The target is a GCN5-related N-acetyltransferase from Deinococcus.

Target sequence: MRDALETPRLLLLPLSRELLMQTLGAGTFRAQGATFGEGWAGEAEVIFPLHLLNLGEEDAVRGSFAVVERASGQATGLLGTKHAPEQGRVEIGYGLTEAGRGQGYATEAVGALLEHLRGWPDVQTVLAETLPDNRPSIRVLEKNSFTLTGRRTDSADGELLCWARPLSQQL

Starting binder sequence: MKELLNHRERPAILMGVTLYLVGEVIKKAIEKYESGELTPEDYEKAIRDLEKLAEIYEFLAEKYEEAEEKIEEEAQ

This is the structural model for those sequences.
Amino acid sequence: MRDALETPRLLLLPLSRELLMQTLGAGTFRAQGATFGEGWAGEAEVIFPLHLLNLGEEDAVRGSFAVVERASGQATGLLGTKHAPEQGRVEIGYGLTEAGRGQGYATEAVGALLEHLRGWPDVQTVLAETLPDNRPSIRVLEKNSFTLTGRRTDSADGELLCWARPLSQQL
Amino acid sequence: MKELLNHRERPAILMGVTLYLVGEVIKKAIEKYESGELTPEDYEKAIRDLEKLAEIYEFLAEKYEEAEEKIEEEAQ
């Protein structure tokens, strides 16, 4: 099993085969020492079958983590890499439950993920994309020293802002 | 981002995603076969992938049946 990441208020648990399978089921469950309520992963659960398919013989998805609030032991979101690194770059994404928002958790979790990715020999820059009107996500990226690098049009989402953060830069 | 999945619709949506993945595994294997690039290892991986997707589909089908039974119980 890949190691958990720790921050002052959060525990980032590897997105394990167990989490993937149990989330596909209904209801609340316990895994890896935490409690996972319905909807803990939000809409990201729709790609969990793909994660299981790509996982092969590994026990957890590389670079993906459940966000757990230490005080309550409750899972309150998911973050991680969206693809294997390509040409020194990797894109990340995250989402928190409503209960997990408004407390600085996303900023804290993204910071921890960036420090984790610093240990990946094949990653020099982290990328992210946001909808132009998603101000909370924009603020999270800015607080983690991402800079706007451009825009692109996506057939499904329309205009997206593109962000980059070199890992040589300290937080 | 639009709506949270609920227990009634969720298993069916995930079953649909799983069936889409079955199609992608088969299509990729056929493309490799037709181009002469399908190795014995590729074939074995495709089989393992299909078996895993079948397991996921069966699990979701069980959850779908459980959700339907719960709805019937609540409707009396």

All structures and changes in binding described here come from computation, not experiment.

## Variant 1

Glu3Asn + Leu53His + Phe59Val is applied to the starting design, which is the current lead. Binder Glu3, in helix 1, grazes target Glu43. In helix 2, binder Leu53 meets the target's own Leu53, and Phe59 rests against target Met21, Leu24 and Gly25. Predicted binding is much weaker. No reliable complex emerges, possibly because a polar histidine and a small valine erode two hydrophobic contacts at once.

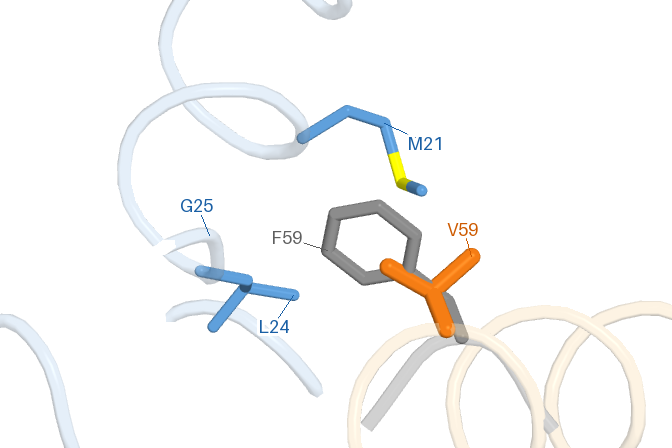
Phe59Val overlaid on the earlier pose, with the old side chain gray, the new one orange, and target Met21, Leu24 and Gly25 blue. The close-ups each come from a single predicted structure, whose polar contacts are dashed; the text counts only contacts that most of the models share.

## Variant 2

Lys2His + Arg10Phe replaces two basic binder residues. Lys2 makes a backbone hydrogen bond to target Glu43. Arg10 hydrogen-bonds to the backbone of target Thr23, Leu24 and Gly25, lies against Leu24 and forms a salt bridge with Glu45. The variant ranks far lower. Its placement is uncertain, plausibly because phenylalanine can supply neither arginine's charge nor its hydrogen bonds.

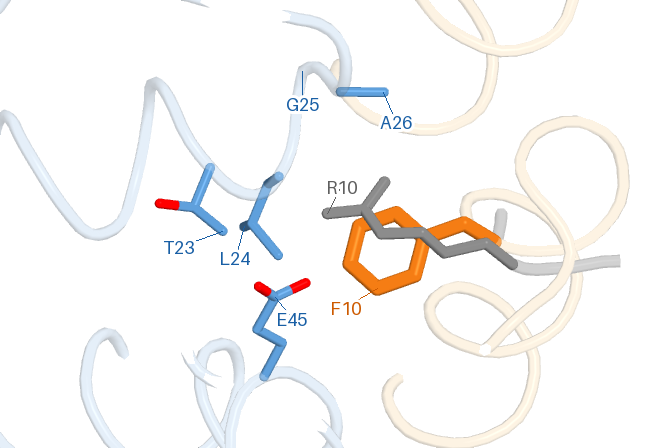
Arg10Phe beside target residues Thr23 to Ala26 and Glu45.

## Variant 3

In Glu3Arg + Ile56Phe, the original glutamate lightly contacts target Glu43, and the isoleucine sits against target Leu52. The pair is expected to hurt binding badly. The binder cannot be placed with confidence; the aromatic ring may be too bulky, although the charge reversal could also contribute.

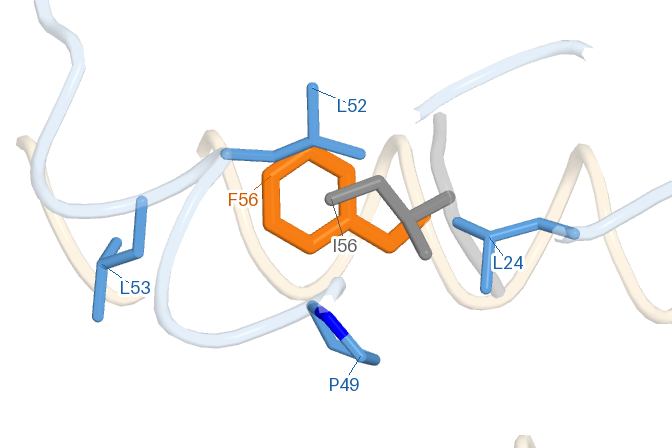
Ile56Phe with target Leu24, Pro49, Leu52 and Leu53.

## Variant 4

Arg10Glu + Leu14Gly + Leu60Phe alters three binder residues that all touch target Leu24, with Arg10 also pairing with target Glu45. This is expected to be a far weaker binder, and it has no dependable bound model. Glutamate probably repels Glu45, while glycine may loosen helix 1 and phenylalanine may crowd Leu24.

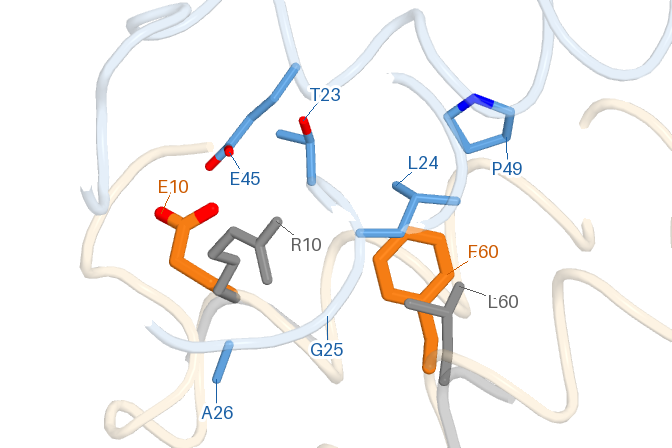
Arg10Glu + Leu60Phe overlaid on the earlier pose, near target Leu24, Glu45 and Pro49.

## Variant 5

Lys2Tyr + Asp49Ile + Leu53Tyr changes the lysine that bonds to target Glu43 and two helix 2 residues that contact target Leu53. It ranks far below the current lead. No clear binding mode is found. The target leucine may not accommodate two bulkier neighbours, but the effects of the substitutions cannot be separated.

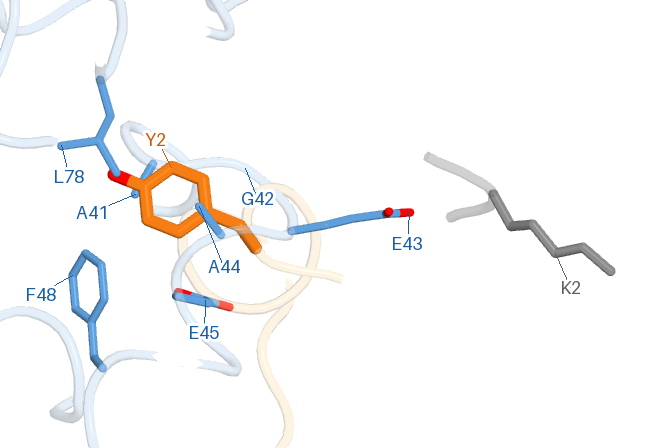
Lys2Tyr overlaid on the earlier pose, near target Glu43, Glu45 and Phe48.

## Variant 6

Leu4Ile + Leu21Asp falls in helix 1, where Leu4 has no lasting partner and Leu21 lies against target Pro49 and Leu50. Predicted binding weakens sharply, and the complex is poorly defined. The likelier cause is the aspartate, since burying a charge against nonpolar side chains is costly.

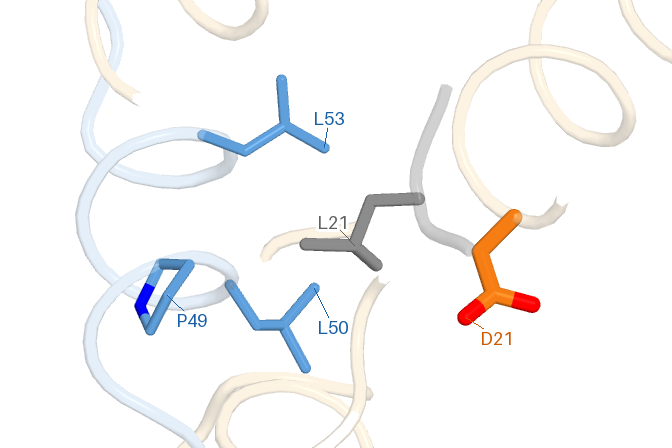
Leu21Asp overlaid on the earlier pose, with target Pro49, Leu50 and Leu53.

## Variant 7

Glu3Leu + Phe59Ser + Leu60Tyr replaces the glutamate near target Glu43 and two adjacent residues that together cover target Met21, Leu24 and Gly25. A much weaker binder is expected. The model settles on no trustworthy arrangement. Serine presumably leaves the patch exposed, and tyrosine may fit poorly where leucine sits.

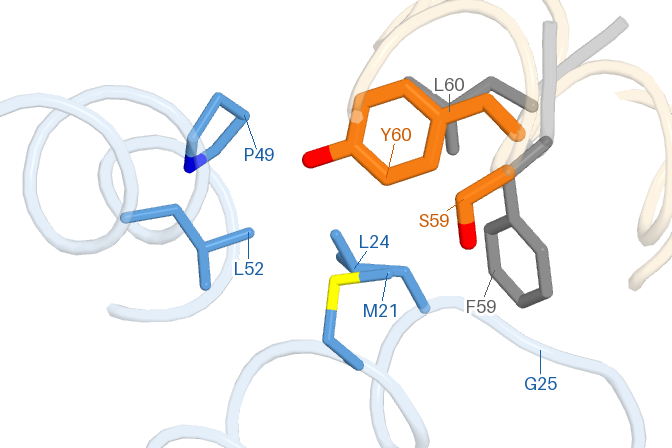
Phe59Ser + Leu60Tyr facing target Met21, Leu24 and Gly25.

## Variant 8

Glu3Trp + Val17Pro + Leu60Val affects two light contacts, binder Glu3 with target Glu43 and binder Val17 with target Val46 and Pro49, as well as the contact of Leu60 with target Leu24. The variant ranks lower. Trp3 finds no stable partner, Pro17 just reaches Val46, and Val60 still meets Leu24. The binder shifts, and Arg10 loses its hydrogen bond to Leu24 and its packing against Leu24 and target Glu45. Proline may distort the helix that presents this arginine.

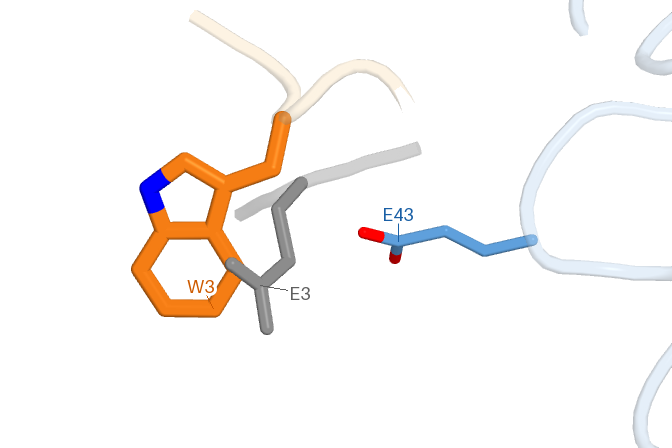
Glu3Trp beside target Glu43.

## Variant 9

Arg10Phe + Val25Phe + Lys52Val exchanges the arginine that links the target backbone to Glu45. Binder Val25 skims target Leu53, and binder Lys52 skims target Leu52, Leu53 and Gly56. Binding is predicted to be far weaker, with no credible pose. Variant 2 shares both Arg10Phe and this outcome, which implicates the lost arginine without isolating it.

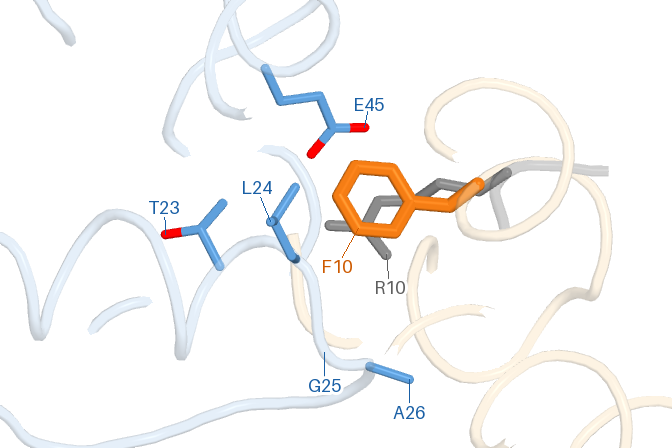
Arg10Phe overlaid on the earlier pose, with target Thr23 to Ala26 and Glu45.

## Variant 10

Leu5Glu + Leu14Trp replaces helix 1 leucines that touch target Glu45 and Leu24, respectively. Predicted binding is essentially unchanged, so the starting design remains the current lead. Glu5 has no steady contact, whereas Trp14 spans target Leu24, Glu45, Val46 and Pro49. In the shifted pose, binder Arg10 gains contact with target Gly25 but loses its Leu24 hydrogen bond and Glu45 packing, and binder Leu21 leaves Pro49. Gains and losses appear to cancel.

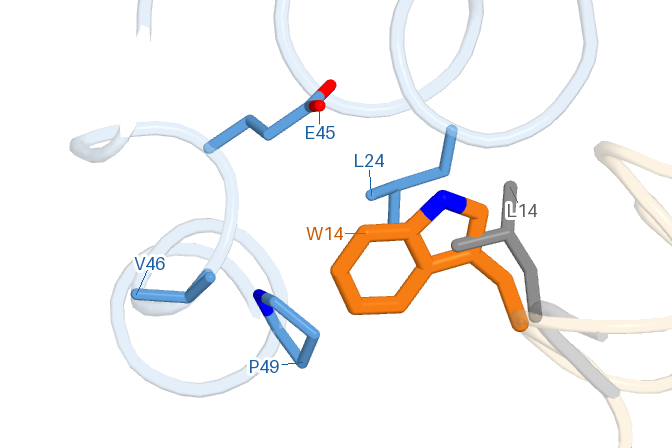
Leu14Trp with target Leu24, Glu45, Val46 and Pro49, the old binder overlaid on the new pose.

## Variant 11

Leu53His + Phe59Tyr modifies the binder leucine opposite target Leu53 and the ring covering target Met21, Leu24 and Gly25. These substitutions are expected to hurt greatly. The bound geometry is unresolved, as in variant 1, which also carries Leu53His. Both new side chains add polarity, suggesting that at least one of these sites prefers a nonpolar partner.

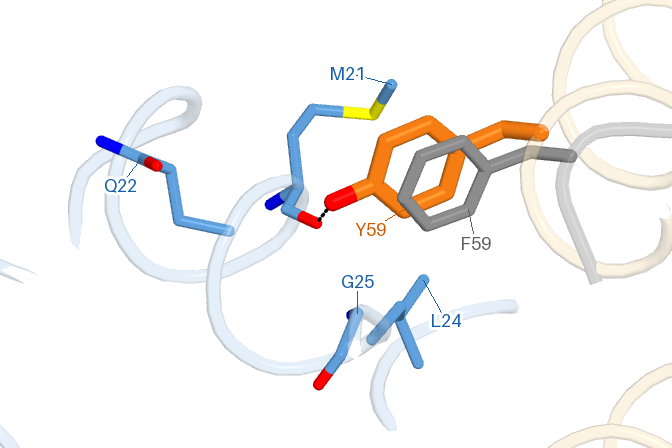
Phe59Tyr near target Met21, Gln22, Leu24 and Gly25.

## Variant 12

His7Leu + Glu9Lys + Ala12Leu changes three helix 1 residues, none of which consistently touches the target. The variant ranks higher and becomes the current lead, carrying all three substitutions forward. The new residues also lack steady contacts, so the interface does not explain the gain. An effect on helix stability or overall charge is possible.

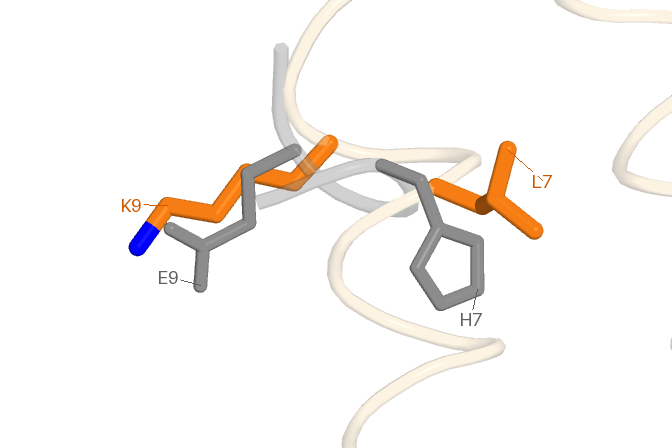
His7Leu + Glu9Lys, with no target residue near enough to show.

## Variant 13

Leu14Trp + Ile56Gln is made in the new lead, where Leu14 contacts target Leu24 and Ile56 contacts target Leu52. It ranks much lower and yields no convincing complex. Because Trp14 is tolerated in variant 10, albeit in a different background, suspicion falls on placing a polar glutamine against Leu52.

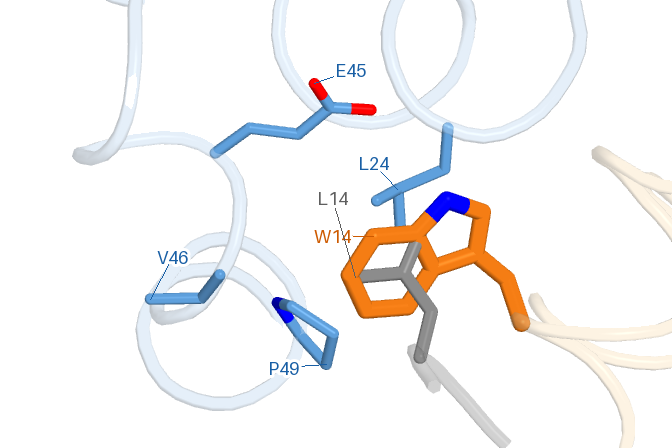
Leu14Trp among target Leu24, Glu45, Val46 and Pro49.

## Variant 14

Pro11Leu + Leu14Ser replaces a helix 1 proline with no regular target contact and the leucine resting on target Leu24. Predicted binding is much stronger, and both substitutions enter the current lead.

The new side chains make only glancing contacts, Leu11 with target Leu24 and Gly25, and Ser14 with target Leu24, Glu45 and Pro49. Elsewhere, binder Glu3 now lies against target Gly27 and Glu38 and hydrogen-bonds to the backbone of Thr28. Binder Arg10 gives up its Leu24 hydrogen bond and its packing against target Leu24 and Ala26. Removing proline may regularize the helix, and the smaller serine may let it settle differently, bringing Glu3 to the target loops. Neither substitution can be credited alone.

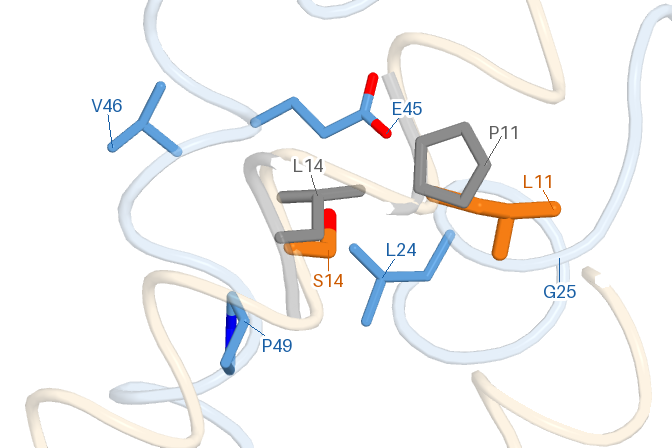
Pro11Leu + Leu14Ser with target Leu24, Gly25, Glu45, Val46 and Pro49.

## Variant 15

Val17Gln + Leu21Tyr + Lys52Glu alters residues along one target helix: in the current lead, Val17 meets target Pro49, Leu21 meets Pro49 and Leu50, and Lys52 meets target Leu53. The result is expected to be a much weaker binder. Tyr21 and Glu52 keep those partners, but Gln17 only brushes target Val46, and binder Glu3 loses its loop contacts. Larger, more polar residues near Pro49 may displace helix 1 enough to disturb its far end.

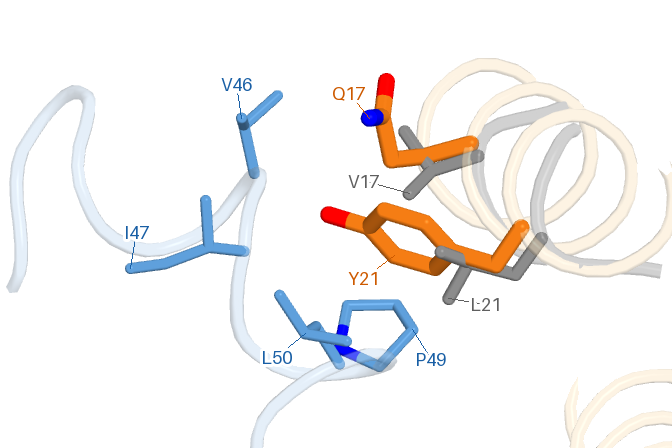
Val17Gln + Leu21Tyr opposite target Val46, Ile47, Pro49 and Leu50.

## Variant 16

Glu3Gln + Arg10Lys + Phe59Arg involves both binder helices. Glu3 engages target Gly27, Thr28 and Glu38, and Phe59 covers target Met21 and Gly25. Arg10 by now hydrogen-bonds to the backbone of target Thr23 and Ala26, touches Gly39 and forms salt bridges with Glu38 and Glu45. The variant ranks far lower.

Gln3 disengages, Lys10 scarcely reaches Glu45, and Arg59 retains only Met21, though binder Ile13 picks up target Val46. Charge alone seems insufficient at position 10, as lysine lacks the broad guanidinium group that bonds to several partners at once. The other substitutions may share the blame.

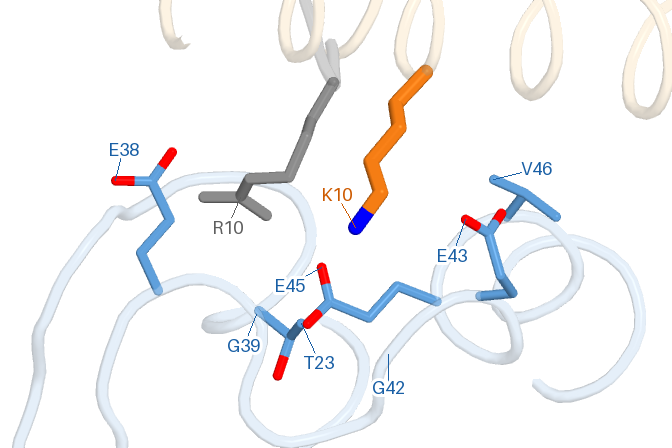
Arg10Lys with surrounding target residues, including Thr23, Glu38, Gly39 and Glu45.

## Variant 17

Leu11Met + Leu60Ile swaps two binder leucines, the first grazing target Leu24 and Gly25 and the second seated against Leu24. Predicted binding is weaker, and the current lead is retained. Met11 has no persistent contact, while Ile60 keeps Leu24. Binder Ile56 gains target Met21 and binder Tyr64 gains target Gly25 and Ala26, but Glu3 loses target Gly27, Thr28 and Glu38. The added helix 2 contacts apparently do not make up for that loss.

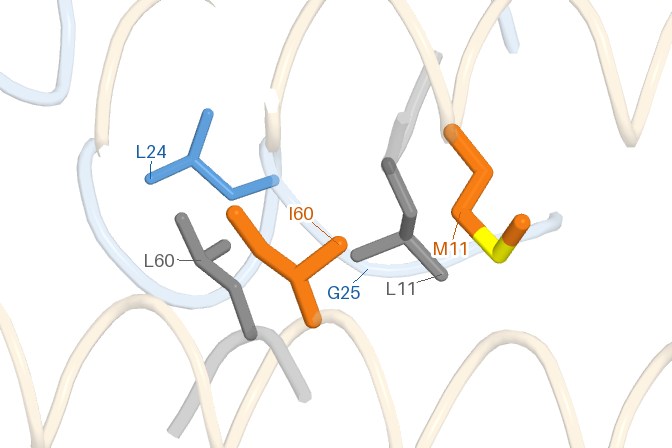
Leu11Met + Leu60Ile beside target Leu24 and Gly25.

## Final design and target preferences

The best design overall is variant 14, which carries His7Leu + Glu9Lys + Pro11Leu + Ala12Leu + Leu14Ser. It ranks far higher than the starting design, and its interface is modelled with confidence.

Final binder sequence: MKELLNLRKRLLISMGVTLYLVGEVIKKAIEKYESGELTPEDYEKAIRDLEKLAEIYEFLAEKYEEAEEKIEEEAQ

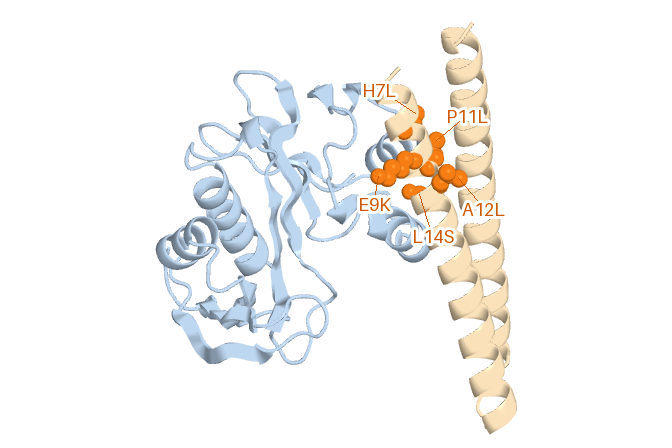
The final complex, with the target pale blue, the binder pale orange and side chains that differ from the start shown as orange spheres.

The predictions favor a polar anchor on helix 1 beside a largely hydrophobic interface, although every variant combines substitutions, so individual preferences are inferred. Arginine at binder position 10 ties target Glu38 and Glu45 to the backbone of Thr23 and Ala26. Glutamate at position 3 reaches target Gly27, Thr28 and Glu38, and Leu7 rests on target Ala26 in the final model. Leucine at 11 with serine at 14 is favored as a pair, perhaps for how it positions the helix.

The favored hydrophobic residues are binder Val17 and Leu21 over the target's Pro49 and Leu50 patch, Leu53 against target Leu53, Ile56 against target Leu52, Phe59 against target Met21 and Gly25, and Leu60 against target Leu24. At the edges, binder Asp49 and Lys52 flank target Leu53, and Lys63 meets target Gly25.

The predictions argue against replacing Arg10, even with lysine, against proline within helix 1, and against polar or bulkier side chains at these hydrophobic positions. They favor keeping Glu3 and Arg10 engaged over simply adding contacts elsewhere.